# Side-chain swaps in a nanobody against a sigma factor 54 DNA-binding domain

The starting design is a nanobody (VHH) modelled against the RNA polymerase sigma factor 54 DNA-binding domain-containing protein of Lactobacillus johnsonii. Every structure and binding outcome here comes from a prediction model, and none is measured.

Target sequence: MFPRKSISNLTQNQLERMLKDFIKLEDPQKPLSDEKLVNKFKEKEISISRRIISKYRKKLGIKNSYQRNQK

Starting nanobody: EVQLQASGGGLVQAGGSLRLSCAASGSISNIIYMAWYRQSPGKERELVAKSTGGGTEYADSVKGRFTISNDAAKNTVDLQMNSLKPEDTAVYYCNAAIKQVLEDFDVTIQVWGQGTQVTVSS

Structure prediction before any mutation:
């Protein structure tokens, strides 16, 4: 699958918005783990560590996937 | 924002040569490497050649025939393709990896150019 349009100048606000959007659109019965969130960013051509994803999720007040599971 | 413009593709007879060129423009100061990939119909995109600050890397299928070179001052990367074979027929894509510095960490962003068709006839 070819990338359509890459983000070539990522800002802090864009990173945080992308993270919020991925979680907003997740299946509530299968919340995205931090590792799966790494893969979501990779699909957008962004390589970012799981540790940084976890740090920013916590900074934004978003619970981990276990705590977000609606079952 | 970084943009990549690839050129130099076309139709060539087996045994011939082509030179592909890729120019990077925009916010290019954080490019950490550039590469060429290719994709044939029905196949996955594969690395052809990669130029880093420490050296070059080639797919086994093109070693000795293709040469990647860069000009950091012009922010270009070229792929000299010699002794072309029909199996080299593909769409060739230029790629750049960009280091983006955020607060106290870095991310790597992949940027892709438009493909350029290379067709090698027998």
């Amino acid at each position: 699958m070819f990338p359509r349009k890459s983000i070539s100048n990522l800002t802090q606000n864009q990173l945080e918005r992308m993270l919020k959007d991925f979680i907003k659109l997740e299946d509530p019965q299968k919340p995205l783990s931090d590792e799966k969130l790494v893969n979501k960013f990779k699909e957008k051509e962004i390589s970012i560590s799981r540790r940084i994803i976890s740090k920013y999720r916590k900074k934004l007040g978003i619970k981990n996937s276990y705590q977000r599971n609606q079952k | 924002e970084v943009q990549l413009q690839a050129s130099g593709g076309g139709l060539v007879q087996a045994g011939g040569s082509l030179r592909l060129s890729c120019a990077a423009s925009g916010s290019i100061s954080n490019i950490i490497y550039m590469a060429w990939y290719r994709q044939s119909p029905g196949k996955e995109r594969e690395l052809v050649a990669k130029s880093t600050g420490g050296g070059t890397e080639y797919a086994d299928s093109v070693k000795g025939r293709f040469t990647i070179s860069n000009d950091a001052a012009k922010n270009t990367v070229d792929l000299q393709m010699n002794s072309l074979k029909p199996e080299d027929t593909a769409v060739y894509y230029c790629n750049a990896a960009i280091k983006q510095v955020l607060e106290d960490f870095d991310v790597t962003i992949q940027v892709w150019g438009q493909g350029t068709q290379v067709t090698v006839s027998s």

Numbering is sequential along each chain and follows no antibody scheme.

The nanobody engages mainly through its CDR3 loop. Its Glu103, Asp104 and Phe105 face the target's helices, while its residues 107 to 111 lie along the target's loops, with backbone hydrogen bonds to target Glu45 and Ser47. The framework adds contacts with target Phe2, Ser8 and Glu45.

## Glu103Tyr/Val111Ser

This pair of CDR3 swaps is predicted to impair binding. Glu103 hydrogen-bonds to target Gln12 and Tyr56 and forms a salt bridge with target Lys59, while Val111 rests on target Ser8. Tyrosine removes the charge and serine reduces the nonpolar surface, but the variant has no reliable pose, and either could be responsible. The starting design is retained.

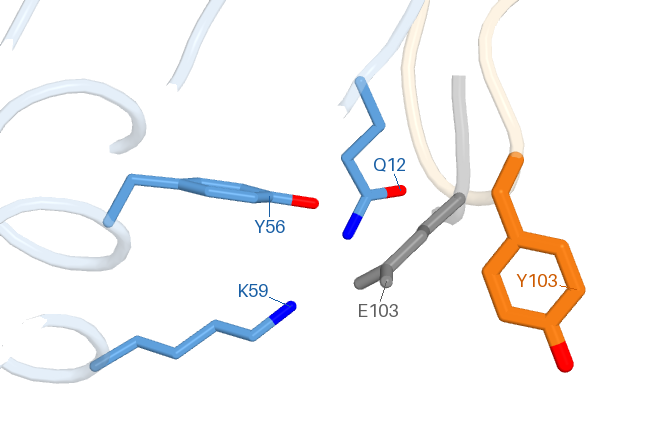
Glu103Tyr beside target Gln12, Tyr56 and Lys59, with the old side chain gray, the new one orange and target residues blue. The close-ups each come from a single predicted structure, whose polar contacts are dashed; the discussion ignores those that don't recur across predictions.

## Phe105Gly

With Phe105Gly in CDR3, predicted binding is improved. The phenylalanine packs against target Leu15, Ile52 and Tyr56, whereas glycine only grazes Ile52. The pose shifts: nanobody Gln100 stops packing on target Leu10, but Glu103 and Asp104 gain hydrogen bonds to target Gln12. Glycine allows backbone angles that other residues resist, which may let the loop settle more favorably. This becomes the best design so far.

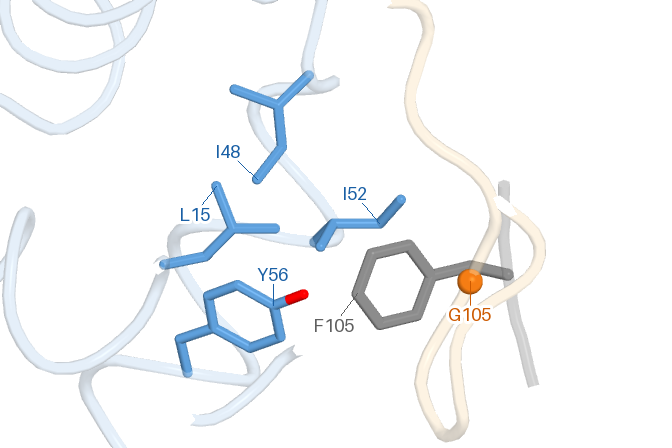
Phe105Gly with target Leu15, Ile48, Ile52 and Tyr56.

## Ser27Leu/Gln100Phe

This design is inferior by the score and is dropped. Ser27, in CDR1, has no lasting target contact, while Gln100, in CDR3, hydrogen-bonds to the backbone of target Leu10. A phenyl ring cannot make that side-chain bond, but with two swaps and no dependable pose, the cause remains open.

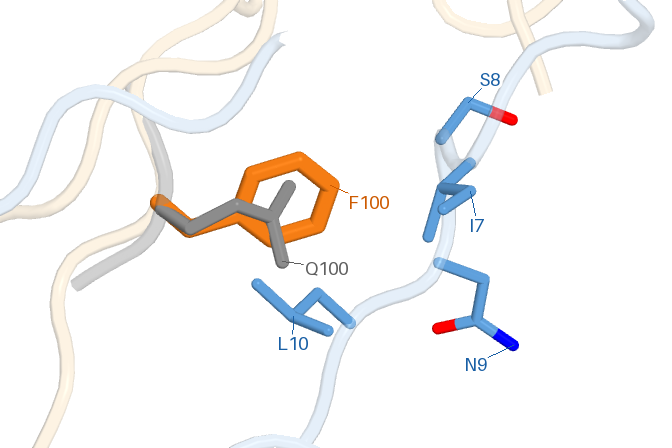
Gln100Phe with target Ile7, Ser8, Asn9 and Leu10.

## Val111Tyr

Val111Tyr leaves predicted binding essentially unchanged. In the current pose the valine packs against target Ser6, and the tyrosine merely brushes target Lys5. The position appears to tolerate a large ring without profiting from it, so valine stays.

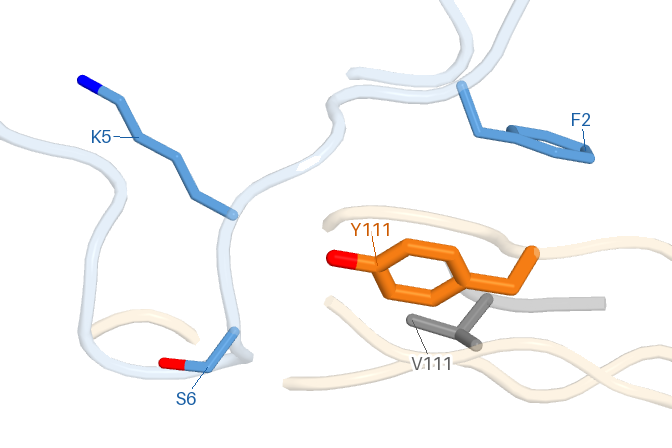
Val111Tyr with target Phe2, Lys5 and Ser6.

## Leu102Arg

Placing arginine at CDR3 position 102 is predicted to diminish binding sharply. Leucine lies against target Thr11, but the arginine variant cannot be placed with confidence. A long, charged side chain may suit this spot less well than a compact hydrophobic one. Leucine is kept.

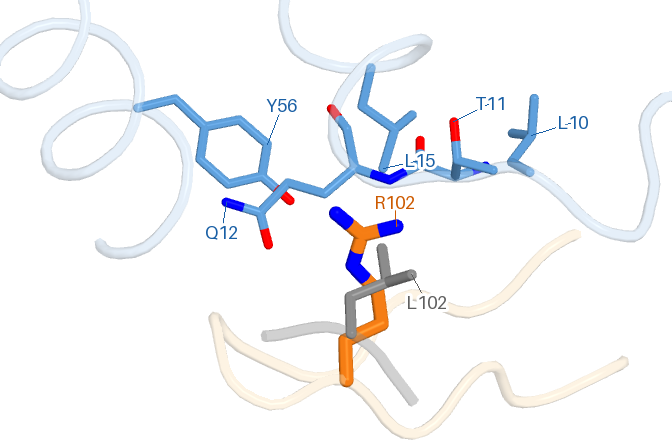
Leu102Arg, laid onto the earlier design's pose, with target Leu10, Thr11, Gln12, Leu15 and Tyr56.

## Gly105Ser

Predicted binding is greatly reduced by Gly105Ser. Glycine scarcely contacts target Ile52, yet adding even this small side chain leaves the model without a settled pose. Since the much larger phenylalanine does yield a pose, size alone is no explanation. Serine may cost glycine's flexibility without offering hydrophobic packing in return. Glycine remains.

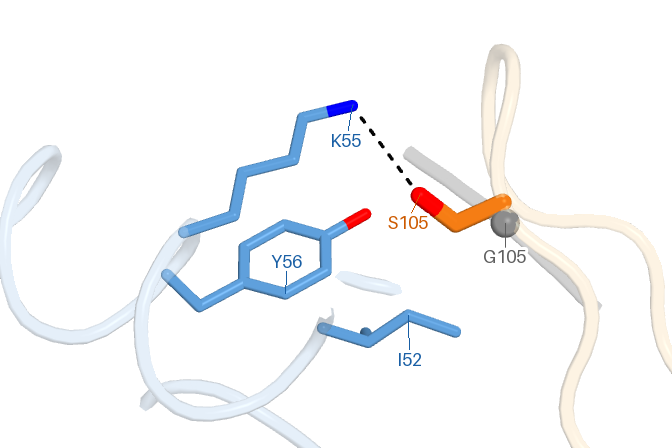
Gly105Ser with target Ile52, Lys55 and Tyr56.

## Leu102Gln/Gly105Met

Together, these swaps are far inferior by the score. Glutamine puts a polar amide where leucine meets target Thr11, and methionine adds a side chain near target Ile52. No trustworthy pose emerges and their effects cannot be separated. Neither is kept.

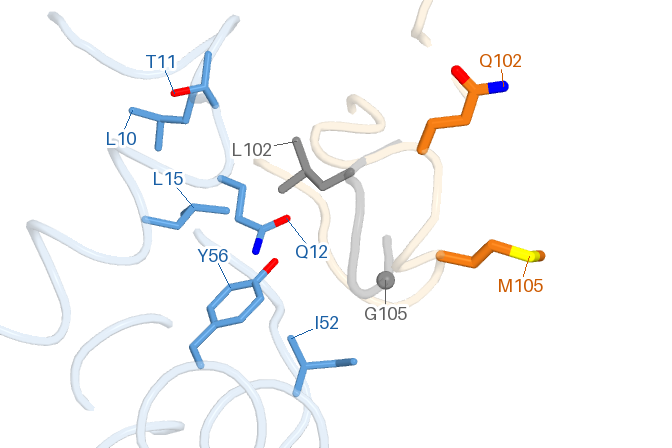
Leu102Gln/Gly105Met with target Leu10, Thr11, Gln12, Leu15, Ile52 and Tyr56.

## Ile109Asn

The CDR3 swap Ile109Asn is predicted to impair binding severely. Isoleucine packs against Ser8 and Leu10 in a target loop, while the asparagine variant has no convincing placement. Asparagine is only somewhat smaller but much more polar, suggesting that nonpolar packing matters here. Isoleucine stays.

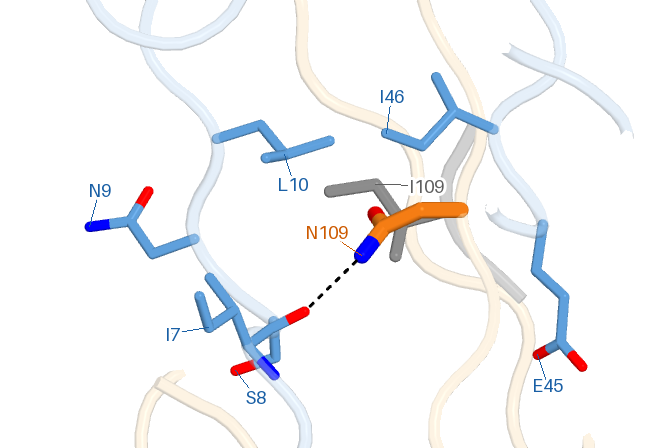
Ile109Asn with target Ile7, Ser8, Asn9, Leu10, Glu45 and Ile46.

## Leu102Lys

With lysine at 102, predicted binding is reduced. In place of leucine's contact with target Thr11, lysine hydrogen-bonds to the backbone of target Leu10 and packs against target Leu15. However, the pose moves and nanobody Gln100 loses its own bond to that backbone. The new bond thus seems only to replace an old one, and the swap is discarded.

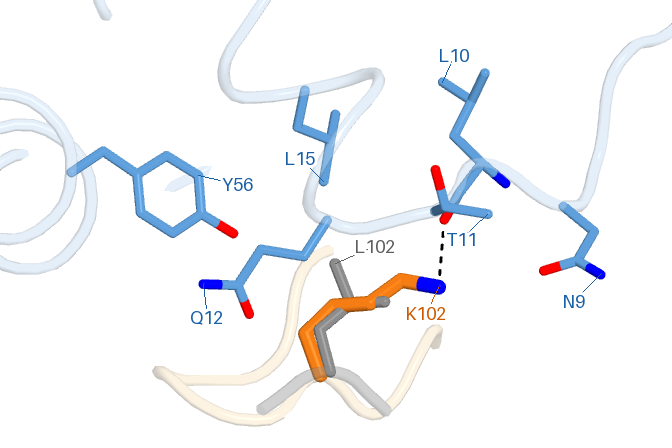
Leu102Lys with target Asn9, Leu10, Thr11, Gln12, Leu15 and Tyr56.

## Asp104Leu

Asp104Leu is predicted to boost binding. The aspartate forms salt bridges with target Lys55 and Lys59 and hydrogen bonds with target Gln12, but also sits near the like-charged target Glu16. Leucine instead packs against target Lys55, Tyr56 and Lys59, with a backbone hydrogen bond to Tyr56. Nanobody Leu102 takes over from Val107 in contacting target Leu15, and Glu103 gains contacts with target Gln12.

Lysine has a long hydrocarbon stem, so two lysines and a tyrosine can offer a nonpolar surface. Covering it, and removing a repulsion, plausibly outweighs the lost salt bridges. Leu104 joins Gly105 in the best design so far.

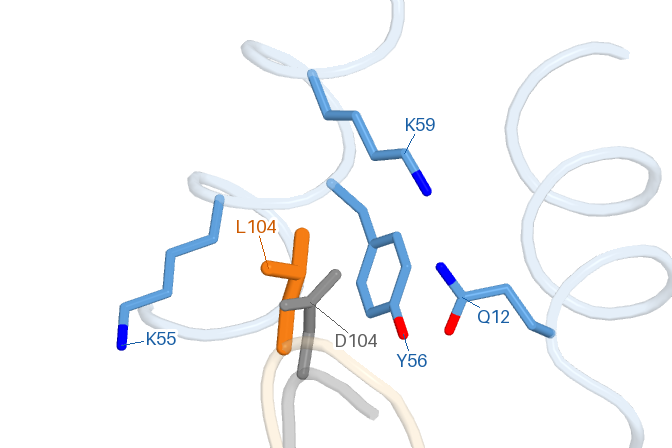
Asp104Leu with target Gln12, Lys55, Tyr56 and Lys59.

## Ile28Thr/Gln110Thr

This combination is superior by the score, and both swaps carry forward. Position 28, in CDR1, makes no persistent target contact with either residue. Position 110, in CDR3, keeps its backbone-to-backbone hydrogen bond with target Glu45, while nanobody Val2 loses its bond to target Ser8. These contacts do not explain the gain, and neither swap can be credited alone.

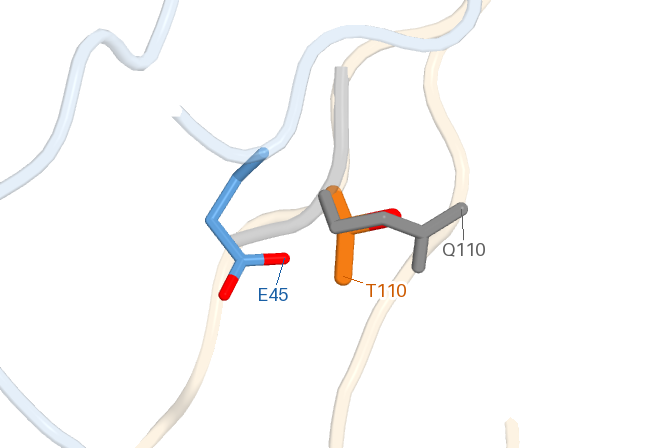
Gln110Thr with target Glu45.

## Glu103Ser/Gly105Ser

These two serines are predicted to diminish binding greatly. Ser103 still hydrogen-bonds to target Gln12. It loses glutamate's salt bridge with target Lys59 and the backbone bond to target Tyr56, though it also avoids the like charge of target Glu16. Ser105 packs against target Ile52, which glycine only skims. Gly105Ser alone fared badly in an earlier background and may contribute again. The best design so far stands.

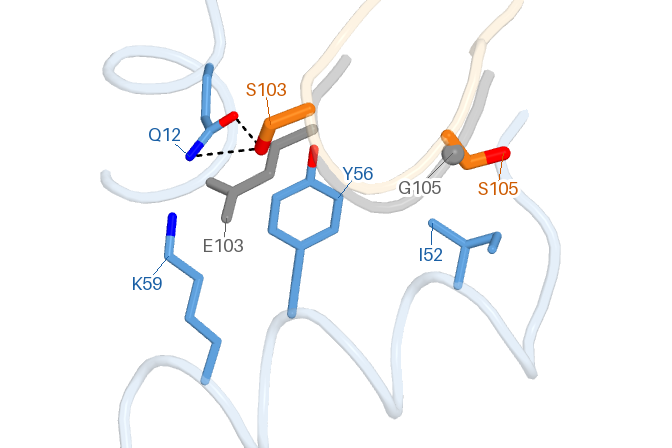
Glu103Ser/Gly105Ser with target Gln12, Ile52, Tyr56 and Lys59.

## Glu103Ala/Thr110Val

Predicted binding is reduced for this pair, which is set aside. Ala103 preserves the backbone bonds to target Gln12 and Tyr56, but loses the side-chain bond to Gln12 and the salt bridge with target Lys59. Val110 retains threonine's backbone bond to target Glu45. The missing glutamate is the more visible explanation, although valine's effect is not isolated.

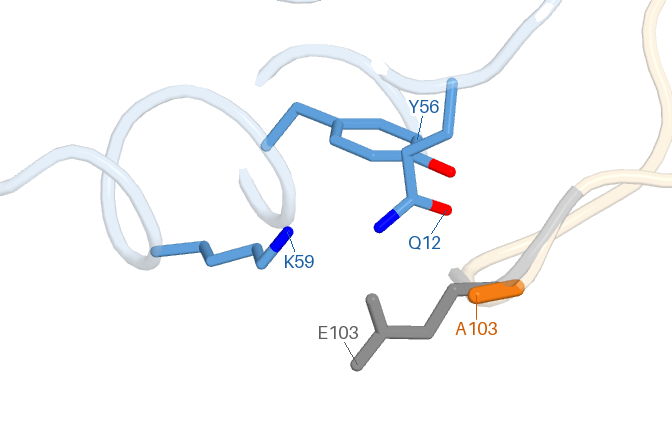
Glu103Ala with target Gln12, Tyr56 and Lys59.

## Leu104Phe/Gly105Ser

By the score, this design is far inferior, and it is not retained. Phe104 covers target Lys55, Tyr56 and Lys59 as leucine does and also reaches target Ile52, but the backbone bond to Tyr56 disappears. Ser105 again rests on target Ile52. Because serine is present, the result cannot be pinned on phenylalanine.

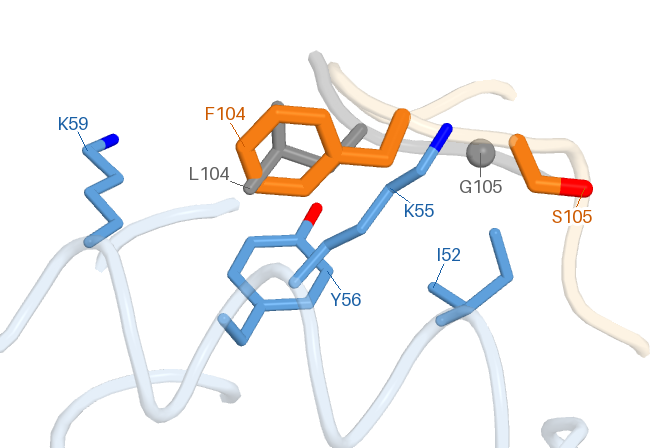
Leu104Phe/Gly105Ser with target Ile52, Lys55, Tyr56 and Lys59.

## Lys99Arg

Predicted binding is about the same after Lys99Arg. Although it lies in CDR3, this position has no regular target contact with either side chain, and the positive charge is conserved. Lysine stays.

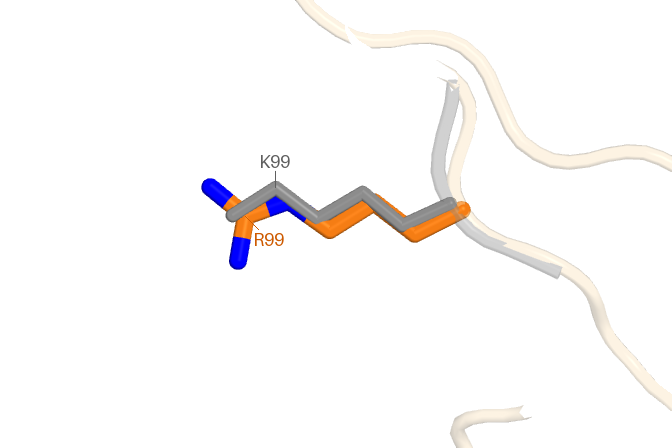
Lys99Arg, with no target residue close enough to be drawn.

## Ile109Ser

Serine at 109 is predicted to impair binding. Isoleucine now packs against target Ser8, Asn9 and Leu10, whereas serine makes only glancing contacts with target Ile7, Ser8, Glu45 and Ile46. Nanobody Gln100 gains packing on target Leu10, apparently too little to compensate. As with asparagine, a polar residue seems a poor substitute, and isoleucine is kept.

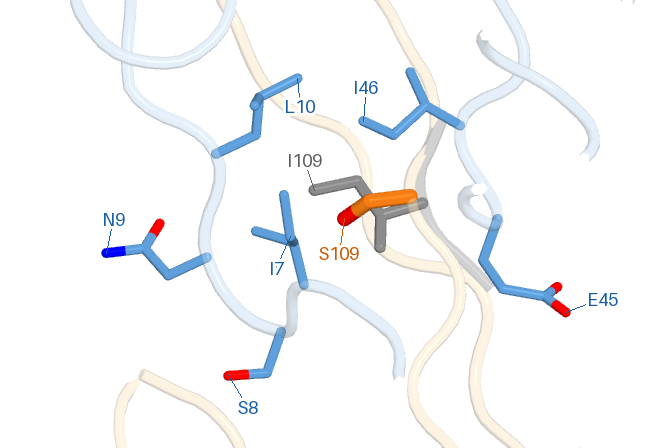
Ile109Ser with target Ile7, Ser8, Asn9, Leu10, Glu45 and Ile46.

## Leu104Trp/Ile109Ala

Predicted binding is strongly reduced by these swaps. Tryptophan leaves the two target lysines for a broad patch including target Gln12, Leu15, Leu19, Phe41, Ile48, Ile52 and Tyr56. Ala109 makes only light contacts where isoleucine packs firmly. Nanobody Val2 and Gln100 gain bonds to target Ser8, but Glu103 loses a bond to target Gln12 and Trp112 loses one to target Glu45. Either swap could drive the decline, and both are dropped despite tryptophan's wider reach.

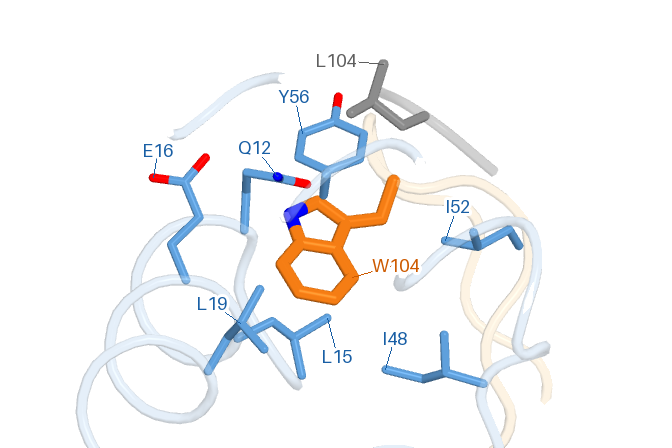
Leu104Trp with target Gln12, Leu15, Glu16, Leu19, Ile48, Ile52 and Tyr56.

## Leu104Ala

Leu104Ala is predicted to diminish binding substantially. Alanine keeps the backbone bond to target Tyr56 and still touches target Lys55 and Tyr56, but no longer reaches target Lys59. Nanobody Glu103 is no longer close to target Glu16, yet this relief does not offset the loss. Leucine's advantage therefore seems to require its nonpolar bulk, beyond simply removing aspartate's charge. Leucine stays.

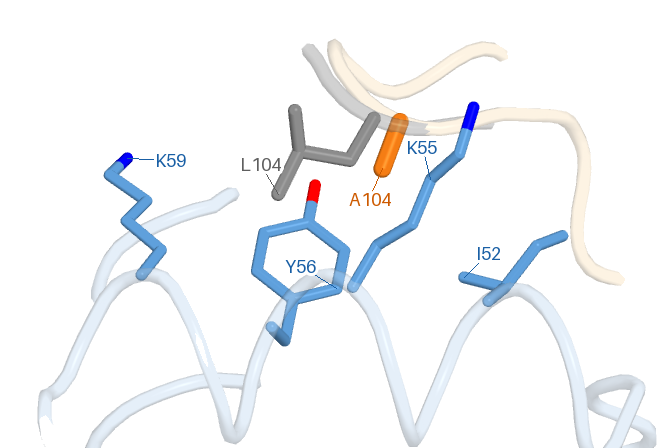
Leu104Ala with target Ile52, Lys55, Tyr56 and Lys59.

## The resulting design

The best design overall carries Ile28Thr/Asp104Leu/Phe105Gly/Gln110Thr. It is predicted to bind far better than the start, with moderate confidence in the modelled interface.

Final nanobody: EVQLQASGGGLVQAGGSLRLSCAASGSTSNIIYMAWYRQSPGKERELVAKSTGGGTEYADSVKGRFTISNDAAKNTVDLQMNSLKPEDTAVYYCNAAIKQVLELGDVTITVWGQGTQVTVSS

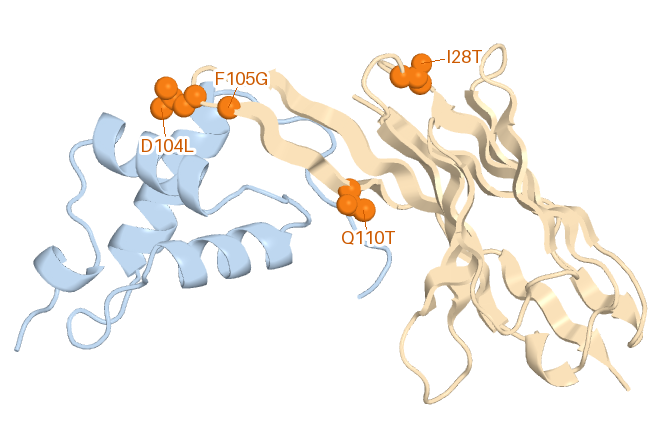
The final complex, with the target pale blue, the nanobody pale orange and side chains that differ from the start as orange spheres.

## What this target wants from a binder

Against the target's helices, the predictions favor leucine at nanobody position 102 beside target Leu15, leucine at 104 across target Lys55, Tyr56 and Lys59, and glycine at 105. Glutamate at 103 pairs with target Lys59 and Gln12 and looks worth keeping, though it is only ever replaced alongside another swap.

Along the target's loops, they favor isoleucine at 109 against target Ser8 to Leu10. The modelled interface also holds backbone bonds from nanobody Thr108 and Thr110 to target Ser47 and Glu45, and bonds from nanobody Gln100 and Trp112 to target Leu10 and Glu45. Nanobody positions 99 and 111 tolerate the swaps tried.

The predictions argue against positive charge at 102, aspartate or alanine at 104, serine or phenylalanine at 105, and small or polar side chains at 109. They appear to reward a well-fitted CDR3 loop more than sheer contact area.